Side-chain chemistry at an EF hand protein interface

How does a small helical protein hold on to a surface that mixes oily side chains, charges of both signs and exposed loop backbone? Covering nonpolar atoms is generally favorable, but a polar group pulled away from water needs a new partner. That is the problem posed by our target, an EF hand domain-containing protein from Streptosporangiales, to a minibinder of 69 residues. All structures here are predicted, and every binding outcome is computed from them rather than measured.

The target sequence: MAFSAADRLRMRFELLDVNGSGTLTSADFELYAARVCRVLGVPAGAPAAQALSEGCRRFWTGLAAAADLDRDGQVSYAEYRAFSHDDIWFAEYGEAYVAAVSTVCDLDDDGLIERDHFLGLHSAAGFPLSYTVKLFDDLDGGGTGRVSTAGFAAFLREFYTGAGELL

The starting binder: SKEEKWRELFDEFMEVFDKHHETGEIKYLNRLYEITDEMDALDYDDEKAKDYLDMLKFKVEAVAEHQAQ

Here is the predicted structure of the unmutated complex.
Amino acid sequence: MAFSAADRLRMRFELLDVNGSGTLTSADFELYAARVCRVLGVPAGAPAAQALSEGCRRFWTGLAAAADLDRDGQVSYAEYRAFSHDDIWFAEYGEAYVAAVSTVCDLDDDGLIERDHFLGLHSAAGFPLSYTVKLFDDLDGGGTGRVSTAGFAAFLREFYTGAGELL
Amino acid sequence: SKEEKWRELFDEFMEVFDKHHETGEIKYLNRLYEITDEMDALDYDDEKAKDYLDMLKFKVEAVAEHQAQ
Repeated sequence: MAFSAADRLRMRFELLDVNGSGTLTSADFELYAARVCRVLGVPAGAPAAQALSEGCRRFWTGLAAAADLDRDGQVSYAEYRAFSHDDIWFAEYGEAYVAAVSTVCDLDDDGLIERDHFLGLHSAAGFPLSYTVKLFDDLDGGGTGRVSTAGFAAFLREFYTGAGELL
Repeated sequence: SKEEKWRELFDEFMEVFDKHHETGEIKYLNRLYEITDEMDALDYDDEKAKDYLDMLKFKVEAVAEHQAQ
């Protein structure tokens, strides 16, 4: 079955709406960060957890500044759909988030993400296991059982900049 | 076909989800559960559709938790 760009954009919005409120709020990004750390066993006070929380907060701040037109602290799907993630926006608001997410999964700090940690991260975000396994296998092109932190960061940039064919 | 019926249910899900967001009425949450059950019962053998359905099921649970607050 073929899914349109509009279908993929809607599903991306729904994955970001972590608490199911129907709009994106700072609470969705806070909940995501907490879930990731819990699943990966990262203590709340650890530098990686703090970097993830800060990256999520910065991403939300940029999204709200660009898309929350009535400044009610909520971003609707209509507002999200109209928003464009350009390179300038991403350099300011997206890169810290991408770095924090990709690094929190690299628990050994060796530039590689273990399969179990990759699966755990995506489970926290609401991705199905079958999708996550396929994504892992695609990113682990050599069948090494690990995904480079740089490769995962590149995927995240593509996911959030609307190149979203991966959904 | 299974594909056409699955697509109809998917489109209805998004409409019902929007109505639930607008109104907060539990009848729309109940319909979201019914739609995912009907999609599941079709047993449509398409990997992308199965992934999307799993995401929708996860979503319905998040909506239900939010409604309960």

The binder faces the target mainly with its first and third helices. Each variant adds mutations to the baseline, the best design so far, beginning with this one. Mutations are always in the binder, and target residues are identified as such.

Do Phe10 to His, Asp18 to Phe and Lys59 to Arg hurt predicted binding?

Prediction: Yes, severely, so the baseline stays. In the first helix, Phe10 rests on target Met11 and Asp18 forms a salt bridge with target Arg10. In the third, Lys59 engages both the charges and the backbone of target Glu14 and Asp17. The variant cannot be placed reliably on the target, so its contacts are unknown, and any of these mutations could be responsible.

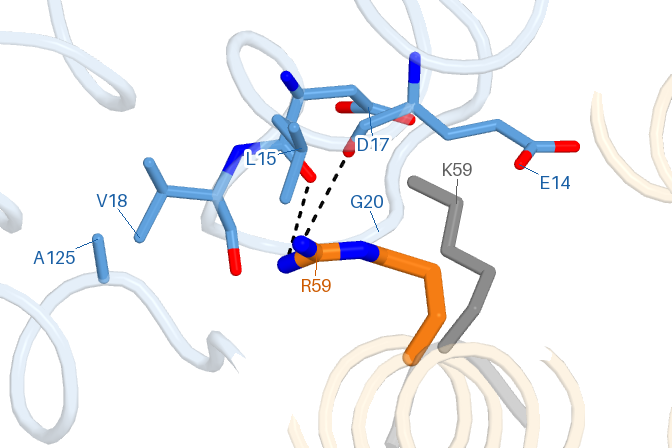
Lys59 to Arg near target Glu14 and Asp17, with the old side chain gray, the new one orange and target residues blue. Throughout, dashed lines are the polar contacts of just the one model drawn; the description keeps to bonds found in a majority of the models.

Do Phe10 to Met and Asp51 to Arg weaken the modelled interaction?

Prediction: Yes, they weaken it, and neither is kept. Met10 gives up the ring's contact with target Met11 and only grazes target Phe3 and Asp7. Asp51, in the third helix, hydrogen bonds to target Ser130 and pairs with target Lys134. Arginine still lies on that patch but brings a positive charge beside the lysine, a plausible cost.

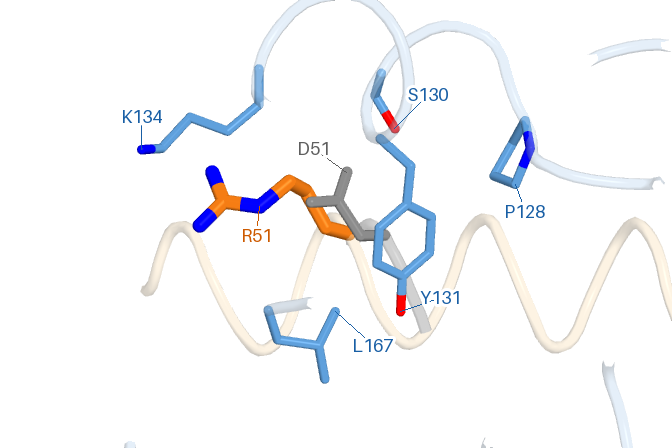
Asp51 to Arg beside target Ser130, Tyr131 and Lys134.

Would you say Glu3 to Gln and Tyr52 to Thr push predicted affinity up or down?

Prediction: Far down, and the baseline holds. Near the start of the first helix, Gln3 has little of glutamate's contact with target Met1. In the third helix, Tyr52 spans target Phe3 and Met11, whereas threonine reaches only the former. Leaving that nonpolar surface less covered may account for part of the loss.

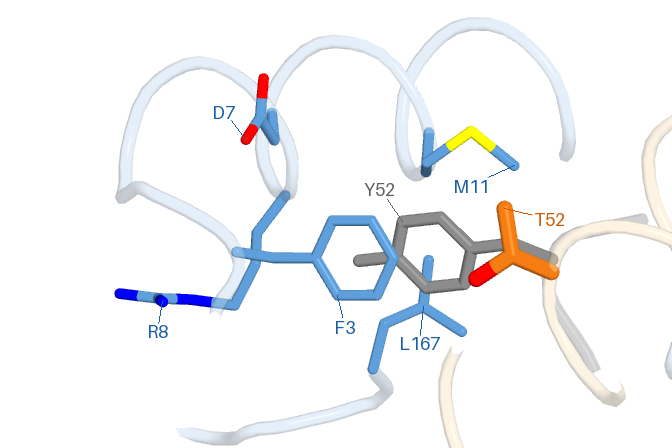
Tyr52 to Thr with target Phe3 and Met11.

Do Met14 to Phe and Phe58 to Asn hurt computed binding?

Prediction: No, they help, and this variant becomes the baseline. In the first helix, Met14 leans on target Arg10, while Phe14 extends across target Met11 and Glu14 as well. In the third, Asn58 replaces a ring lying against target Gly126 with a hydrogen bond to its backbone. A broad face suits the carbon stretches of long side chains, and an amide suits an exposed loop, though we cannot divide the credit.

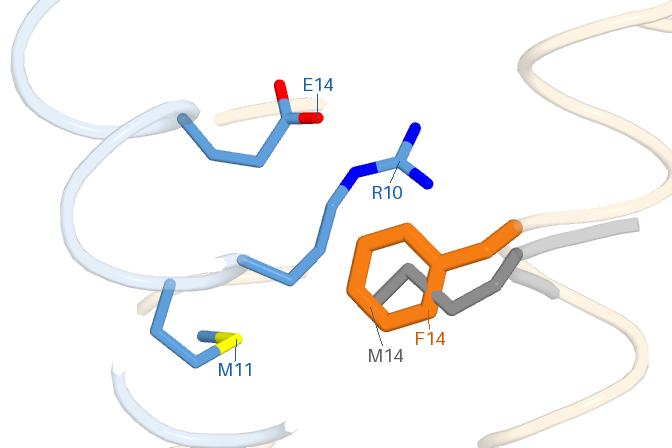
Met14 to Phe against target Arg10, Met11 and Glu14.

Do Trp6 to Phe, His21 to Arg and His66 to Tyr weaken the predicted interaction?

Prediction: No, it is essentially unaffected, so we keep the baseline. Either ring at position 6 in the first helix covers target Met1 and Phe3, and either ring at position 66 in the third meets the target's Asn19 to Ser21 loop. Arg21, in the first helix, trades histidine's backbone hydrogen bond with target Ser21 for salt bridges to target Glu14 and Asp17, but also approaches positively charged target Arg10. Gains and costs may cancel.

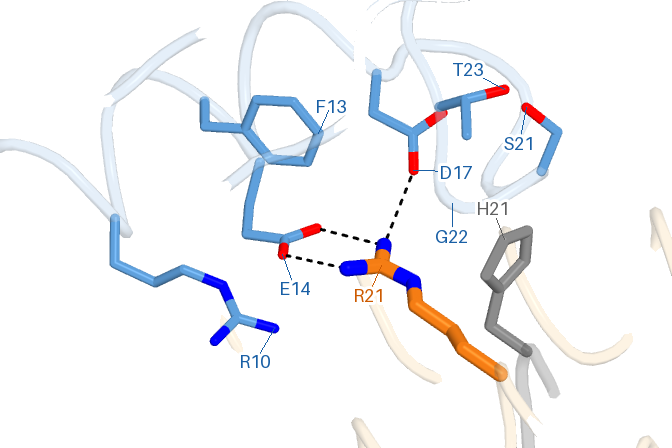
His21 to Arg among target Arg10, Glu14, Asp17 and Ser21.

Which way do you expect Arg7 to Tyr, Phe14 to Ile and Asp51 to Ile to move computed affinity?

Prediction: Sharply down, and none is retained. Tyr7, in the first helix, contacts target Met1 and Phe3 but lacks arginine's salt bridge to target Asp7. Ile14 keeps only target Arg10 from the ring's footprint. Ile51 reaches target Leu167 while giving up the polar bonds to target Ser130 and Lys134. With so much altered, no single cause stands out.

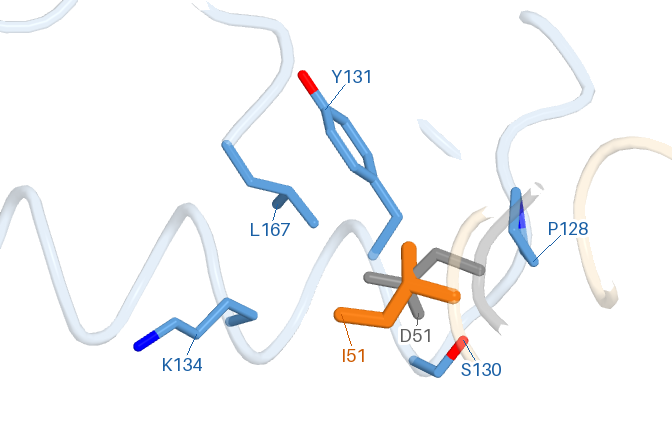
Asp51 to Ile near target Ser130, Tyr131, Lys134 and Leu167.

Do Asp18 to Ser, Asp46 to Ala and Asp51 to Glu hurt modelled binding?

Prediction: Yes, badly, leaving the baseline in place. Ser18 loses the salt bridge to target Arg10, and Ala46, in a binder loop, loses the hydrogen bond to the backbone of target Met1. Glu51 still touches target Tyr131 but no longer bonds to target Ser130 or Lys134. These polar losses probably add up.

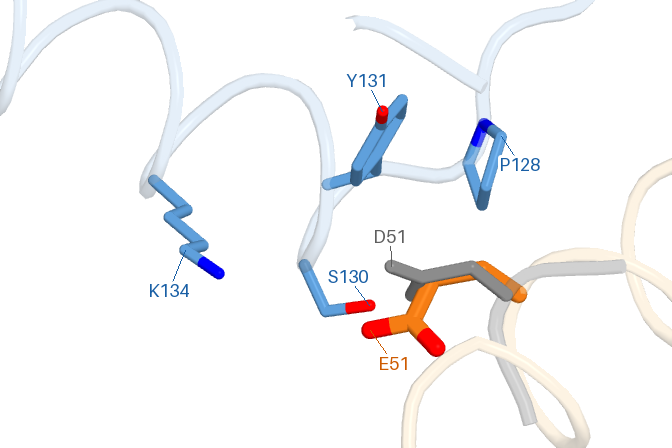
Asp51 to Glu with target Ser130, Tyr131 and Lys134.

Do Phe14 to Trp, Lys48 to Glu and His66 to Tyr loosen the computed interaction?

Prediction: No, it is about the same, and the baseline continues. Trp14 and Tyr66 meet the same target residues as the rings they replace, which may explain the tolerance. Glu48, in the third helix, stays on target Phe3 but lets go of target Leu167. Elsewhere, new hydrogen bonds from Asp51 to the target backbone may compensate.

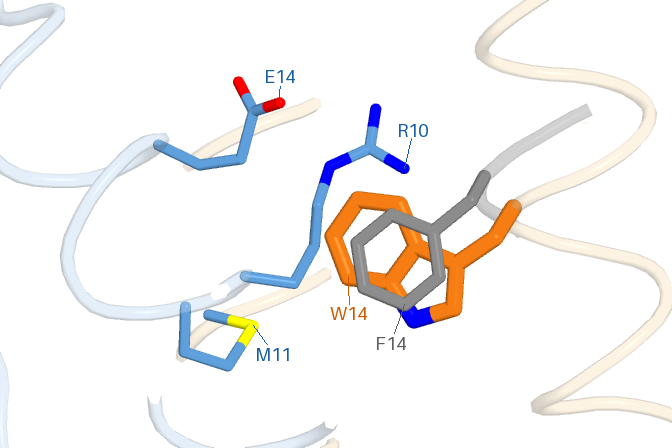
Phe14 to Trp against target Arg10, Met11 and Glu14.

I'd welcome your opinion: do Phe10 to Leu, Phe17 to Trp and Glu65 to Ile push predicted affinity up or down?

Prediction: Down, so we set them aside. In this baseline, Phe10 lies against target Phe3, Asp7 and Met11, a patch that leucine scarcely reaches. Trp17, in the first helix, adds a hydrogen bond to target Glu14 but leaves target Gly22, and nearby His21 loses its backbone hydrogen bond. Position 65, in the third helix, has little target contact either way, so the first helix is the likelier source of the loss.

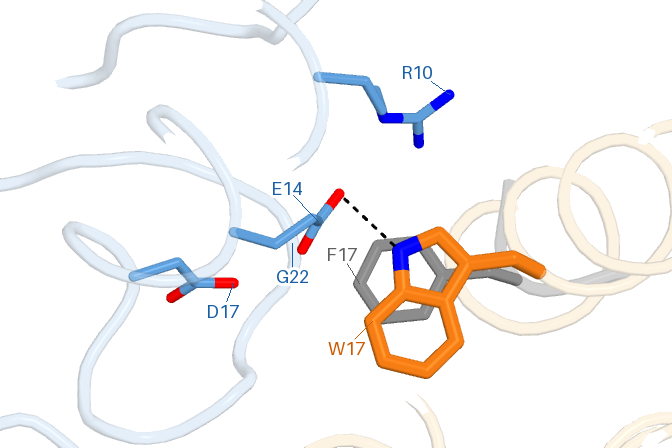
Phe17 to Trp near target Glu14 and Gly22.

Do Glu3 to Asp and Tyr44 to Asn hurt predicted binding?

Prediction: No, it is essentially unchanged, and the baseline stays. Asp3 preserves the contact with target Met1, while Asn44, in the binder loop, loses tyrosine's hydrogen bond and most of its packing there. That part of the grip on the target's chain end appears dispensable.

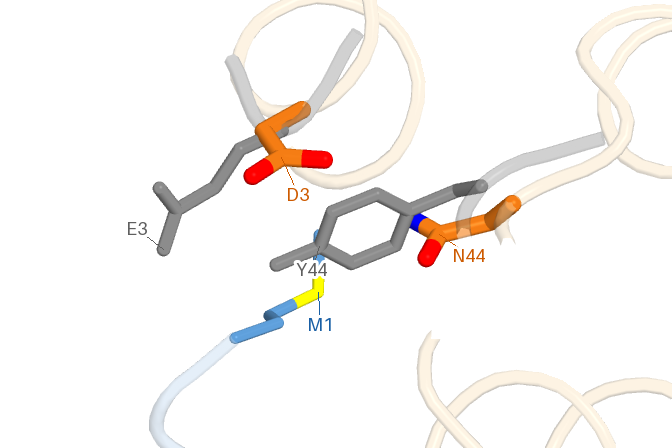
Glu3 to Asp and Tyr44 to Asn around target Met1.

Do Asp51 to Glu and Ala62 to Phe weaken the modelled interaction?

Prediction: Yes, they do, and both are dropped. This time Glu51 keeps the salt bridge to target Lys134, though it again misses the hydrogen bond to target Ser130. In the third helix, Ala62 only brushes the loop around target Asn19, whereas phenylalanine reaches target Arg35 and Gly126. Added contact does not guarantee a better prediction.

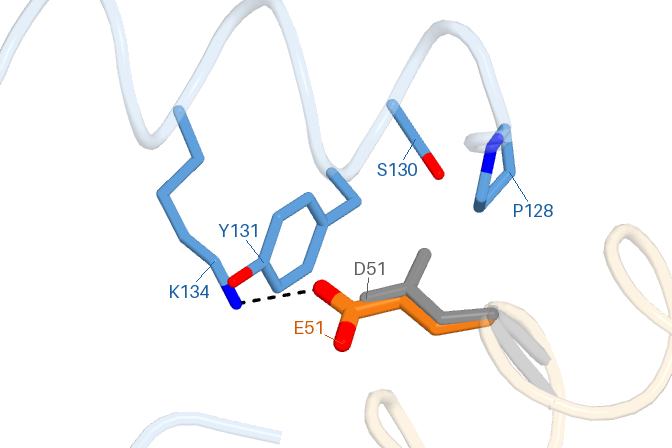
Asp51 to Glu beside target Ser130 and Lys134.

Do you think His21 to Gln and Lys48 to Glu raise or lower computed affinity?

Prediction: They lower it greatly, and the baseline stands. Gln21 shifts a backbone hydrogen bond from target Ser21 to target Gly22. Glu48 leaves target Leu167 and pairs with target Arg8, while the binder's Glu47 and Asp51 both lose their salt bridges to target Lys134. Since Glu48 is tolerated in an earlier variant, suspicion falls on Gln21 or on the combination.

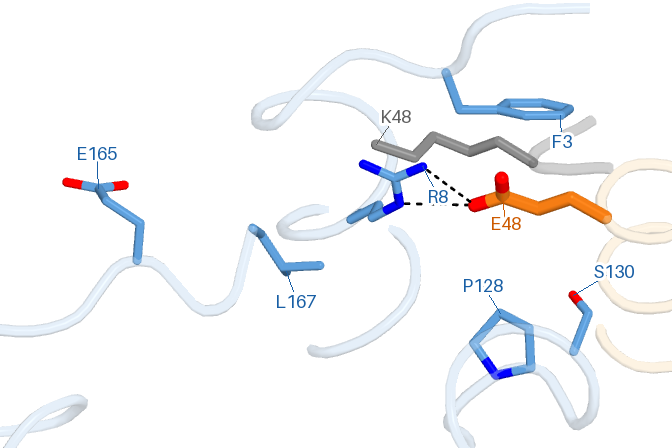
Lys48 to Glu among target Phe3, Arg8, Glu165 and Leu167.

Do Phe10 to Tyr and Phe17 to Leu hurt modelled binding?

Prediction: No, they help, and both enter the baseline. Tyr10 keeps target Phe3 but loses target Asp7 and Met11. Leu17 only skims target Arg10 and Glu14, where phenylalanine rests on target Glu14 and Gly22. The contacts thin out, so they do not explain the improvement.

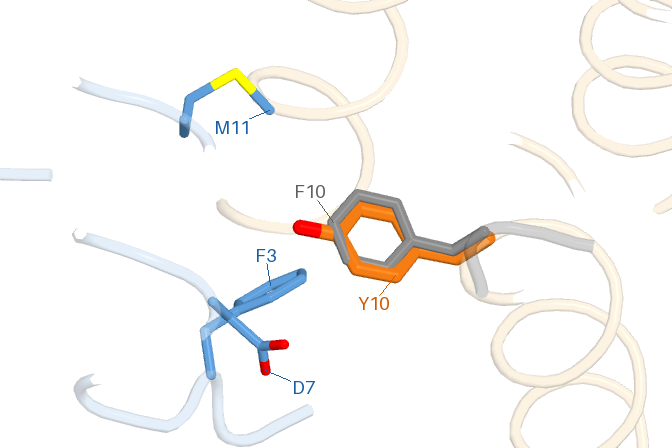
Phe10 to Tyr with target Phe3, Asp7 and Met11.

Do Asp51 to Trp, Met55 to Phe and His66 to Arg weaken the predicted interaction?

Prediction: No, it tightens, and this variant is the new baseline. Trp51 gives up aspartate's polar bonds and lies across target Ser130, Tyr131, Lys134 and Leu167. One helical turn along, Phe55 keeps methionine's contacts with target Met11, Leu15, Pro128 and Tyr131, exchanging target Leu167 for target Phe127. Arg66 retains target Ser21 but loses target Gly20. The neighboring rings plausibly cover this largely nonpolar patch well enough to outweigh the lost charge pairing, although no mutation is tested alone.

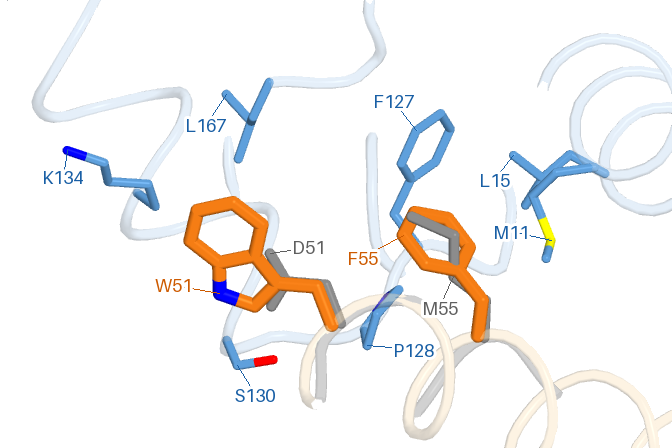
Met55 to Phe and Asp51 to Trp among target Met11, Leu15, Phe127, Pro128, Lys134 and Leu167.

In your view, do Phe14 to Trp and Tyr52 to Phe send modelled affinity up or down?

Prediction: Down, so neither carries forward. Trp14 adds target Met11, which Phe14 no longer contacts in this baseline. Phe52 keeps target Phe3 and Met11 and trades target Leu166 for target Asp7 and Leu167. The contacts offer no clear explanation, though the earlier tolerance of Trp14 hints that the tyrosine hydroxyl matters.

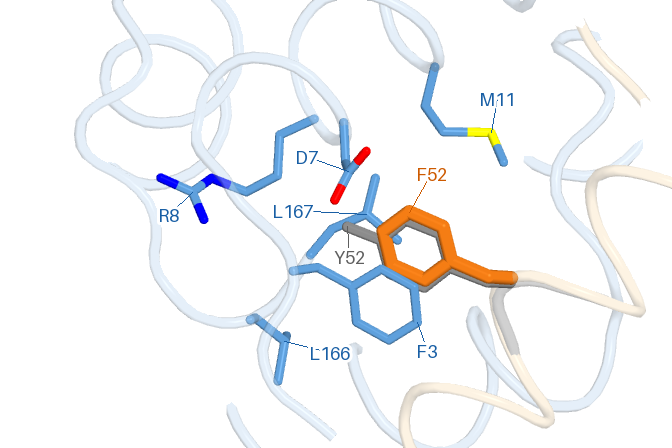
Tyr52 to Phe near target Phe3, Asp7, Met11, Leu166 and Leu167.

Do Phe14 to Ser and His21 to Gln hurt computed binding?

Prediction: Yes, heavily, and we keep the baseline. Serine hardly reaches target Arg10 and loses the ring's contact with target Glu14. Gln21 stays against target Gly22 but lacks the hydrogen bond to target Ser21. Both losses echo earlier poor variants, suggesting that each position contributes.

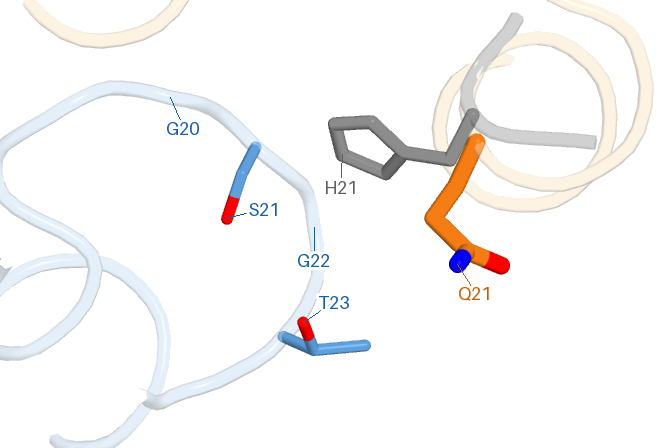
His21 to Gln beside target Ser21 and Gly22.

Do Glu3 to Phe, Ala49 to Val and Asp54 to Leu weaken the modelled interaction?

Prediction: Yes, they weaken it, and the baseline is unchanged. Position 3 makes only glancing contact with target Met1 either way. In the third helix, Val49 sits more fully on target Phe3, while Leu54 keeps target Pro128 but cannot make aspartate's hydrogen bond to target Ser130. That bond may be worth more than the added packing.

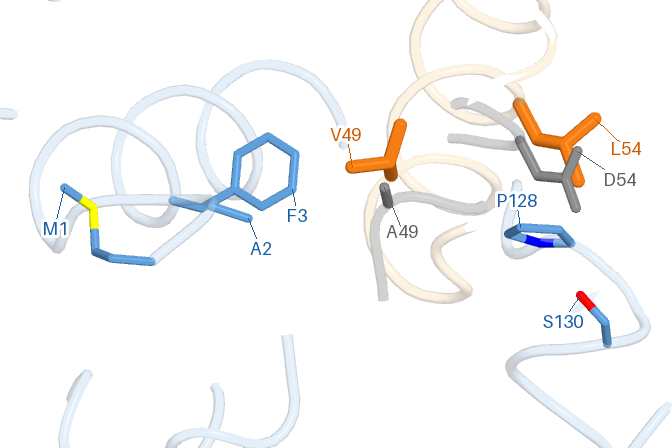
Asp54 to Leu and Ala49 to Val with target Phe3, Pro128 and Ser130.

The best design overall carries Phe10 to Tyr, Met14 to Phe, Phe17 to Leu, Asp51 to Trp, Met55 to Phe, Phe58 to Asn and His66 to Arg. It is predicted to bind far better than the start, with a confidently modelled interface.

Its sequence: SKEEKWRELYDEFFEVLDKHHETGEIKYLNRLYEITDEMDALDYDDEKAKWYLDFLKNKVEAVAERQAQ

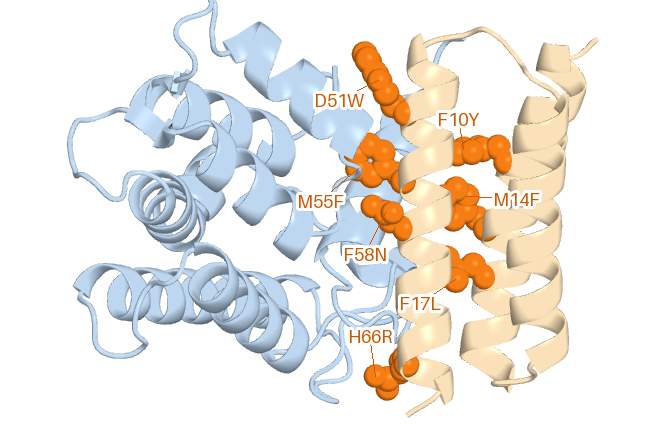
The whole final complex, with the target pale blue, the binder pale orange and side chains that differ from the start as orange spheres.

What, then, does this target want? The predictions favor aromatic side chains at the center: Phe14 across target Arg10 and Glu14, Tyr52 over target Phe3 and Met11, and Trp51 with Phe55 around target Tyr131. They also favor Tyr10 together with Leu17, for reasons the contacts leave open.

Around that center, they favor well-matched polar partners. The binder's Arg7, Asp18 and Lys48 pair with target Asp7, Arg10 and Glu165 respectively, and Lys59 with target Glu14 and Asp17. The binder's His21, Asp46 and Asn58 hydrogen bond to target backbone, and Asp54 to target Ser130. Binder positions 6, 44 and 66 appear more forgiving.

The predictions discourage small side chains at binder positions 14 and 52, glutamine at 21, and arginine, glutamate or isoleucine at 51. They also tend to disfavor stripping away polar bonds, unless broad packing takes their place. Because every variant combines mutations, each of these preferences remains an inference.